The target is a glutaredoxin from Salisediminibacterium: MISEPITVYISKGCPYCEKVIAHLEEHDATFQVKNVSEDDDAFKEWKSINPMGTPLTVKGDRQVLGFSAEKLDALI

The starting binder is a nanobody (VHH): QVQLQESGGGLVQAGGSLRLSCAVSGITSIIARMYWYRQAPGKQRELVAIIRLTKPPEYADSAKGRFTISRDNTKNTVYLQMDNLKPEDTAVYYCNARINGRNYWGQGTQVTVSS

This is the structural model for those sequences.
């Protein structure tokens, strides 16, 4: 079974983006990163999902804005 | 379609160096974890190195101190710098990643180290 991918939307100068990435890596999650400051398609995706800020971590219908270990763990 | 493409292999004398590249095409996202493997004739494919975004790289014992994995996220490319090469490093080198729930392998690049 192919599980839904985890995507972390990040931006330039984002203070909590590295913290989310490090957390996911500590738990050996499989994920990809999209930089909304450098990638126009990533920006359009992020804007359509939740433009309140970054980091935004998305798995299927679920999303976590900012850093929350509890909420991130629920995606993993 | 997502593809991994290795390059940089060749024939080199023992003690020499090579730099391998693995380009990711068909996707613009940055893949968090990527691998180098190798397979020598008559042997099973073995892990050489792992690169992540924030955690330090990991290396097989046979590679430690001689090989360095690195990445350039602006080019969606991973590298393997191989120094002080030995004949036992002779193998086909493959890059590997899990992308959108599927495992992808490049076609491999041959490294041959003559004594």
């Amino acid at each position: 079974m192919i599980s839904e991918p985890i995507t972390v939307y990040i931006s330039k100068g984002c203070p909590y983006c590295e913290k989310v990435i490090a957390h996911l890596e500590e738990h050996d999650a499989t994920f990809q990163v999209k930089n909304v400051s450098e990638d126009d398609d990533a920006f359009k995706e992020w804007k359509s999902i939740n433009p309140m800020g970054t980091p935004l971590t998305v798995k299927g219908d679920r999303q976590v804005l900012g850093f929350s270990a509890e909420k991130l763990d629920a995606l993993i | 379609q997502v593809q991994l493409q290795e390059s940089g292999g060749g024939l080199v004398q023992a003690g020499g160096s090579l730099r391998l590249s693995c380009a990711v095409s068909g996707i613009t996202s940055i893949i968090a974890r990527m691998y180098w493997y190798r397979q020598a004739p008559g042997k099973q494919r073995e892990l050489v190195a792992i690169i992540r975004l924030t955690k330090p790289p990991e290396y097989a014992d046979s590679a430690k101190g001689r090989f360095t994995i690195s990445r350039d996220n602006t080019k969606n490319t991973v590298y393997l710098q191989m120094d002080n090469l030995k004949p036992e490093d002779t193998a086909v080198y493959y890059c590997n990643a899990r992308i959108n729930g599927r495992n992808y392998w490049g076609q491999g690049t041959q490294v041959t180290v003559s004594s």

The site spans a target helix carrying I21, A22 and E25, and a neighbouring stretch from D28 to K34 that runs into a strand. The nanobody's CDR2 rests on the helix, CDR1 pairs its backbone with target F31 and V33, and CDR3 reaches target T30, Q32 and the N-terminus. Numbering is sequential along each chain and follows no antibody scheme. All structures and outcomes here are computed predictions, with nothing measured at the bench. Each mutant is built on the best design so far, the incumbent, and compared with it.

The first mutant changes T to S at position 28, S to K at 29 and N to D at 100. T28 hydrogen bonds to target D39, S29 and N100 both bond to target Q32, and S29 also lies against target K34. Predicted binding is sharply reduced, and no reliable pose emerges. A lysine beside target K34 may be repelled, but the substitutions cannot be judged separately.

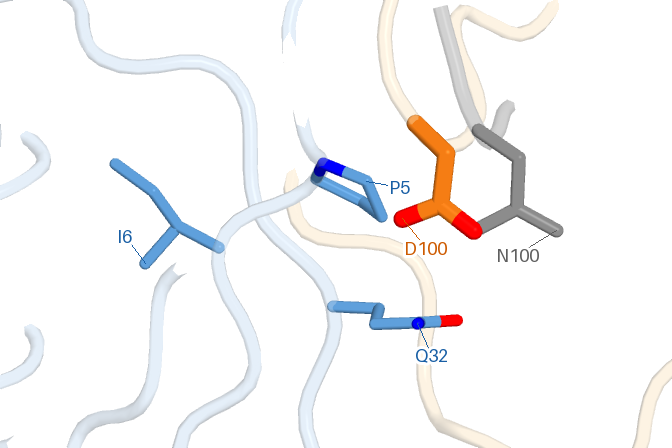
N to D at position 100, laid onto the incumbent's pose near target P5, I6 and Q32, with the old side chain gray, the new one orange and target residues blue. Each close-up shows one of several predicted models, with close polar atoms joined by dashes; some don't hold up in repeat predictions, and the text doesn't count them.

Next come I to F at position 31, T to D at 54 and G to A at 101. I31 only grazes target F31 and Q32, and G101 target I2 and S3, whereas T54 sits on target I21 and A22 and hydrogen bonds to target E25. Predicted binding falls steeply. There is no dependable pose to inspect, though an aspartate so close to that glutamate is a plausible liability.

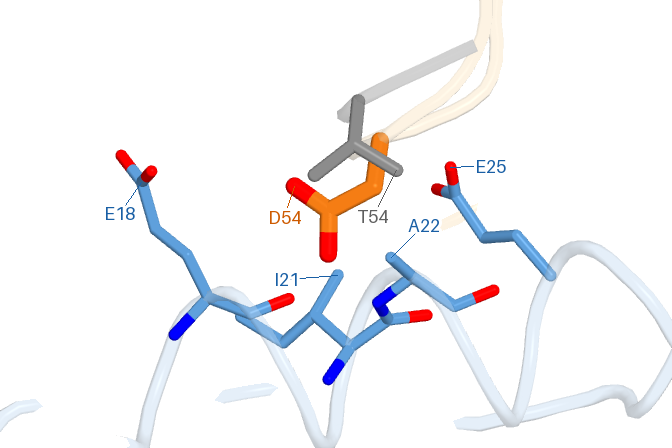
T to D at position 54, overlaid on the incumbent's pose with target E18, I21, A22 and E25.

Another mutant combines I to L at position 27, S to T at 29 and T to Y at 54. I27 just brushes target Q32, S29 bonds to it, and T54 rests on the helix. The result is a large reduction in predicted binding, with the binder's placement uncertain. Tyrosine may be too bulky against the helix, although the CDR1 changes could contribute.

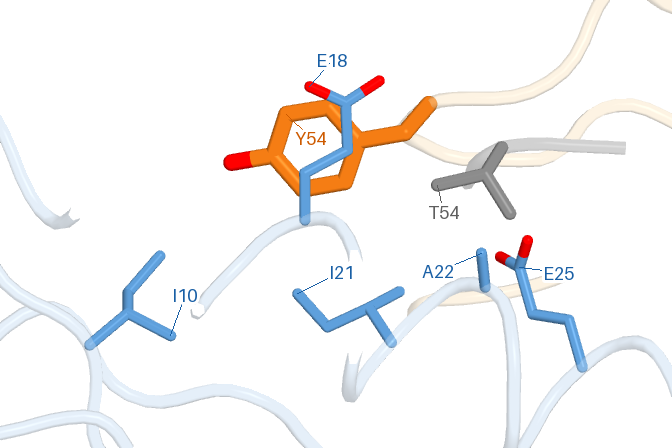
T to Y at position 54, with target I10, E18, I21, A22 and E25.

T to V at position 54 is then tried alone, replacing the hydroxyl that bonds to target E25 with a methyl. Predicted binding improves, and this becomes the incumbent. V54 keeps the backbone bond to target E25 and contacts target E18 as well as I21 and A22. Elsewhere, binder L53 gains contact with target V33, binder K55 forms a salt bridge with target E26, and binder T28 loses its bond to target D39. The patch apparently suits a compact nonpolar group better than a hydroxyl.

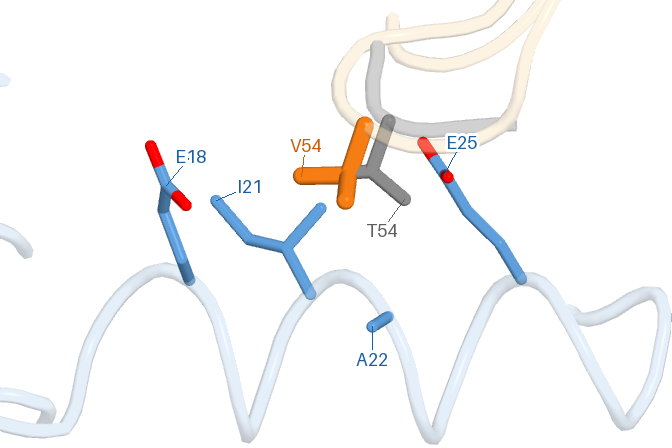
T to V at position 54, with target E18, I21, A22 and E25.

Within CDR1, the next substitutions are T to S at position 28, S to F at 29 and A to P at 32. T28 now only skims target D39, S29 bonds to target Q32, and A32 shares a backbone hydrogen bond with target F31. Predicted binding is essentially unchanged, so the incumbent stays. S28 makes little contact, F29 lies on target Q32 and K34, and P32 on target F31 and Q32. The hydrogen bonds at 29 and 32 disappear (proline has no backbone NH), as do the links from binder R33 to target D28 and T30 and from binder R52 to target D28. Added nonpolar contact may offset these losses.

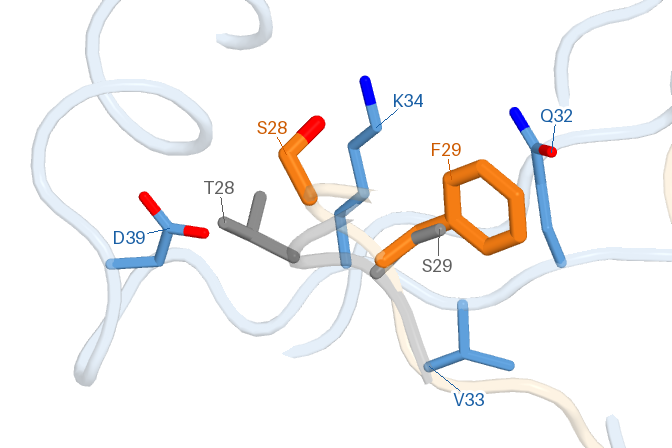
S to F at position 29 and T to S at 28, with target Q32, V33, K34 and D39.

V to N at position 54 replaces the valine resting on target E18, I21 and A22. This greatly reduces predicted binding and leaves no trustworthy pose. As a lone substitution, it suggests that a polar amide is a poor match for this patch of helix.

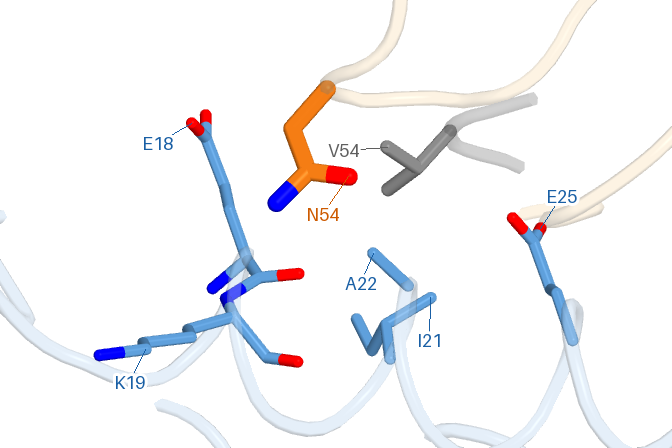
V to N at position 54, with target E18, K19, I21, A22 and E25.

The following mutant has A to P at position 32, V to T at 54 and N to D at 103. A32 pairs with target F31, V54 sits on the helix, and N103 has no consistent target contact. Predicted binding is much reduced. T54 regains its side-chain bond to target E25 but leaves target E18, binder T28 bonds to target D39 again, and D103 stays out of contact. With P32, the backbone bond and the R33 and R52 links on the binder vanish as before. Those losses may cost more without the valine or F29, though the new charge could also matter.

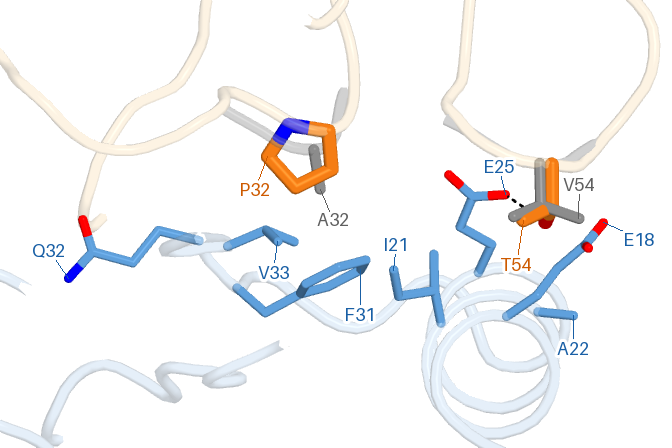
V to T at position 54 and A to P at 32, with target E18, I21, A22, E25, F31, Q32 and V33.

R to H at position 52 comes paired with G to N at 101. R52 leans on target E25 and forms a salt bridge with target D28, while G101 has no steady partner. Predicted binding is improved, and both substitutions are carried forward. H52 still touches target E25, N101 hydrogen bonds to the backbone of target S3, and binder T28 recovers its bond to target D39. The salt bridges from binder positions 52 and 55 are gone, so they appear dispensable. The new hold on the N-terminus may explain the gain, but it is not tested alone.

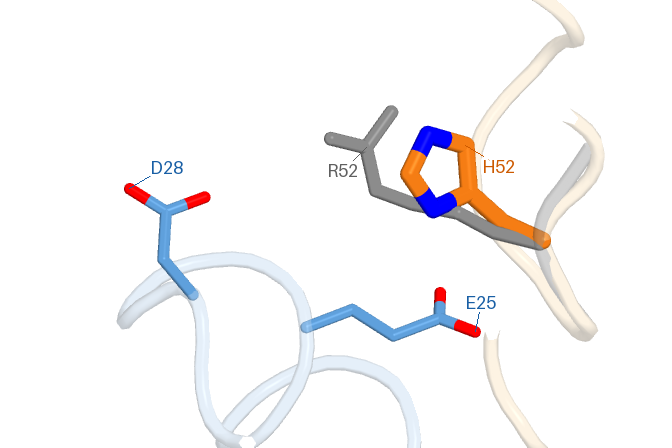
R to H at position 52, with target E25 and D28.

Then come S to F at position 29 and K to Y at 55. S29 bonds to target Q32, and K55 lies along target E25 and bonds to it through the backbone. Predicted binding drops heavily, without a settled pose. Since F29 is tolerated in an earlier mutant, the tyrosine is the likelier cause, perhaps by removing a positive charge near acidic residues, but the backgrounds differ.

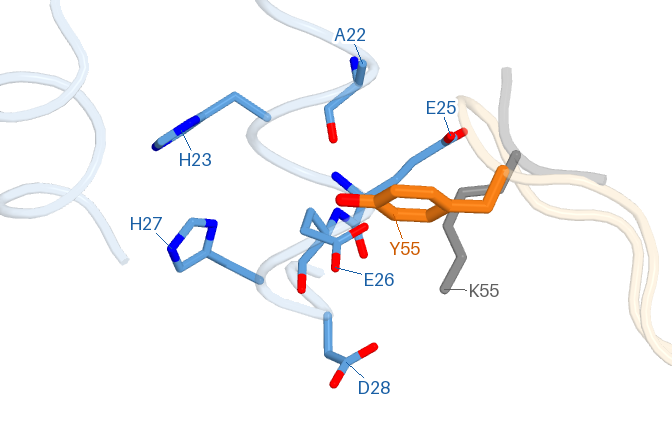
K to Y at position 55, overlaid on the incumbent's pose with target A22, H23, E25, E26, H27 and D28.

A mutant spanning all the CDRs changes R to N at position 33, L to V at 53 and N to V at 101. R33 bonds to target T30, L53 nestles against target I21 and V33, and N101 bonds to target S3. The loss in predicted binding is large, and no convincing pose remains. The shorter side chains at 33 and 53 may not reach their partners, and valine cannot make asparagine's side-chain hydrogen bonds.

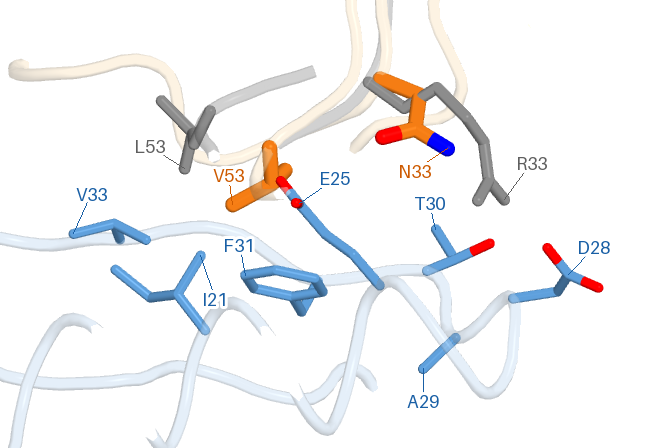
L to V at position 53 and R to N at 33, overlaid on the incumbent's pose with target I21, E25, D28, A29, T30, F31 and V33.

The next set is T to K at position 28, L to M at 53 and R to E at 98. T28 bonds to target D39, L53 contacts target I21 and V33, and R98 rests on target T30. Together they improve predicted binding, and all pass into the incumbent. K28 now forms a salt bridge with target D41, while M53 and E98 keep their predecessors' contacts. The charge pair is the most visible gain, though a better fit from flexible methionine could also contribute.

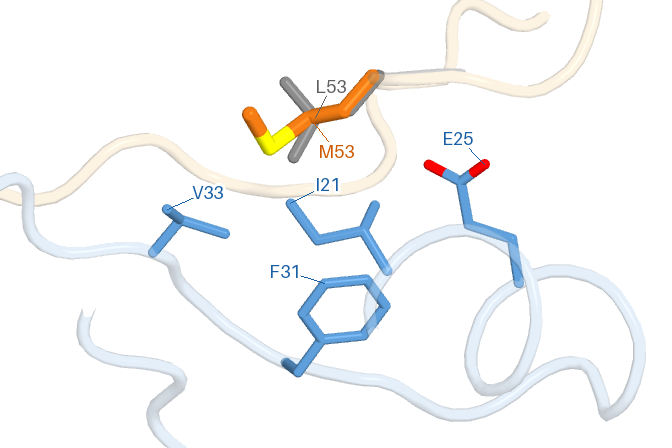
L to M at position 53, with target I21, E25, F31 and V33.

V to P at position 54 alters the residue that covers target E18, I21 and A22 and bonds through its backbone to target E25. Predicted binding is strongly reduced. The binder adopts a different pose, with P54 against target F43. Proline is compact and nonpolar, but its missing backbone NH probably breaks the anchor to the helix.

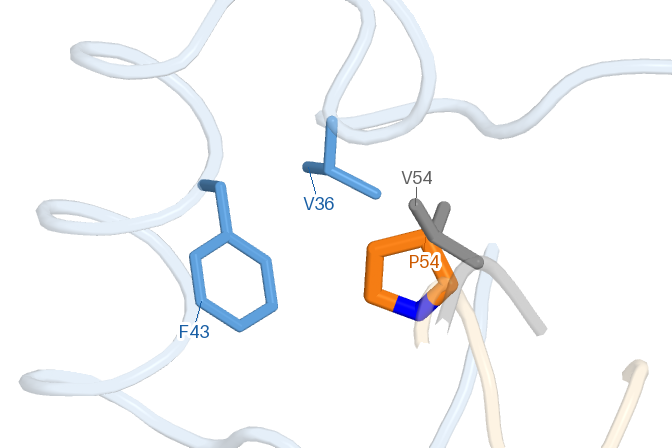
V to P at position 54, with the incumbent laid onto the mutant's pose near target V36 and F43.

S to N at position 29 is combined with R to Q at 33. S29 bonds to target Q32, and R33 to target T30 and the backbone of target A29. Predicted binding ends up far below the incumbent's, and the pose is unresolved. Both replacements can hydrogen bond, so reach, geometry or the lost charge may be the issue.

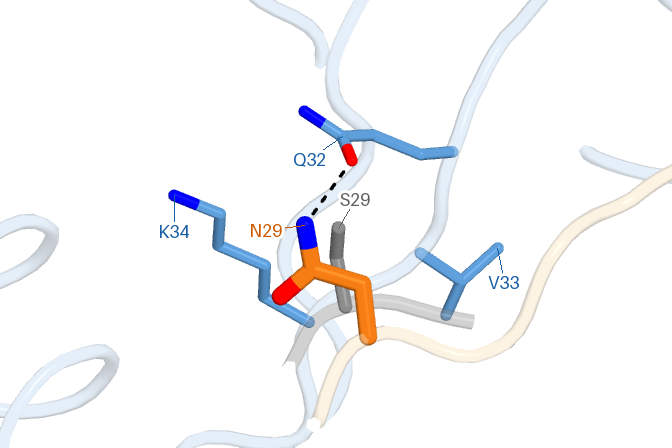
S to N at position 29, with target Q32, V33 and K34.

Another pair is I to V at position 30 and N to D at 100. I30 pairs backbone to backbone with target V33, and N100 bonds to target Q32. Predicted binding is reduced. V30 keeps the pairing and binder K28 gains contact with target D39, but D100 merely grazes target P5 and Q32. The lost amide bond is a reasonable explanation, although the smaller side chain at 30 may share the cost.

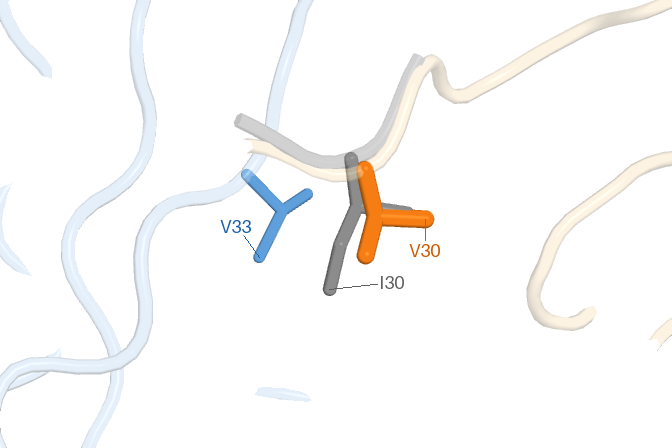
I to V at position 30, with target V33.

S to Q at position 29, on its own, lengthens the side chain that bonds to target Q32 and touches target K34. Predicted binding declines sharply. Q29 touches both but makes no hydrogen bond, and binder A32 loses its backbone bond to target F31, while binder K28 gains contact with target D39. Glutamine may disturb the strand pairing, yet the earlier mutant with F29 and P32 tolerates losing the same bonds, so the explanation is incomplete.

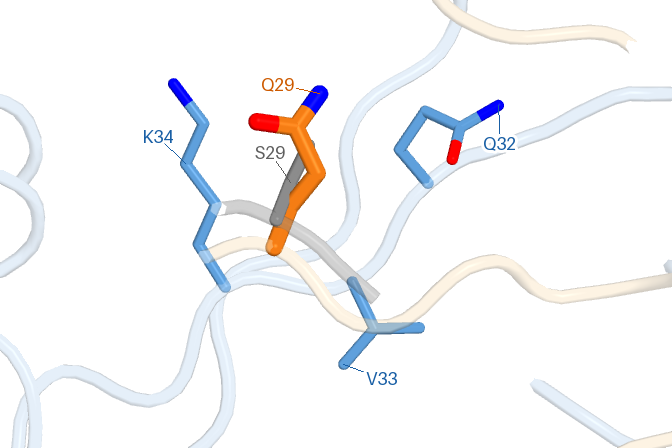
S to Q at position 29, with target Q32, V33 and K34.

I to L at position 30 moves a side-chain branch on the residue paired with target V33. A large reduction in predicted binding follows. The backbone bond survives, and target T30 now bonds to binder E98 in place of binder R33. These contacts do not explain so big a change; possibly a beta-branched residue helps hold CDR1 extended.

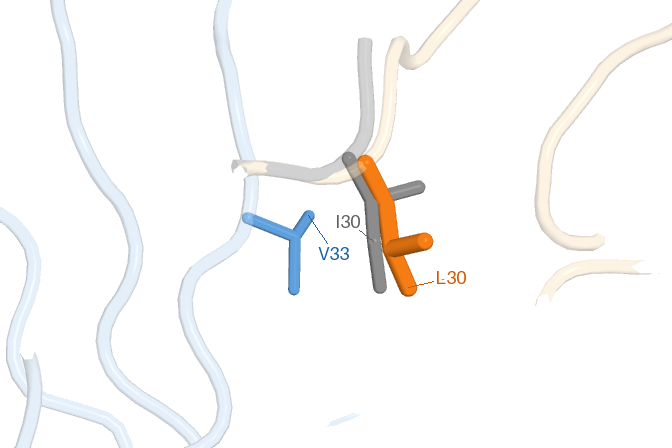
I to L at position 30, with target V33.

The best design overall carries T to K at position 28, R to H at 52, L to M at 53, T to V at 54, R to E at 98 and G to N at 101. Its predicted binding is greatly improved over the start, and its interface is modelled with confidence.

Its sequence is: QVQLQESGGGLVQAGGSLRLSCAVSGIKSIIARMYWYRQAPGKQRELVAIIHMVKPPEYADSAKGRFTISRDNTKNTVYLQMDNLKPEDTAVYYCNAEINNRNYWGQGTQVTVSS

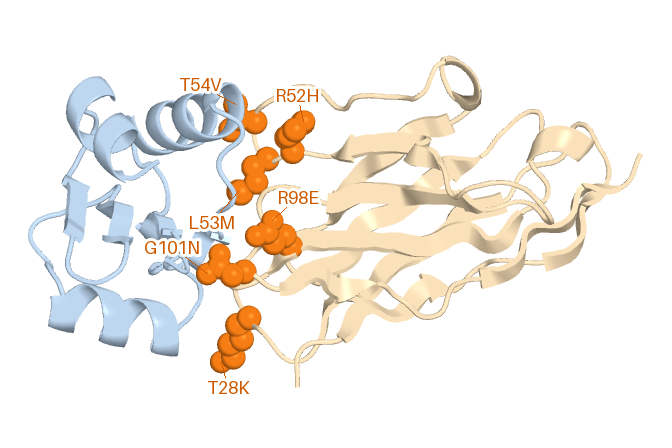
The final complex, with the target pale blue, the binder pale orange and side chains that differ from the start as orange spheres.

Against this target, the predictions favor a binder anchored through its backbone, with positions 30 and 32 pairing with target V33 and F31, and positions 53 to 55 bonding to target E25. The clearest side-chain preferences are compact, nonpolar valine at 54, isoleucine over leucine at 30, and small serine over glutamine at 29. Leucine or methionine at 53 covers target I21 and V33. With support only from combined substitutions, the predictions also favor keeping binder K55 and H52 near target E25, along with a polar rim: lysine at 28 for target D41, arginine at 33 for target T30, and asparagines at 100 and 101 for target Q32 and S3. They disfavor asparagine or proline at 54 and, less certainly, acidic or bulky residues there, aspartate at 100, and shorter side chains at 33 and 53.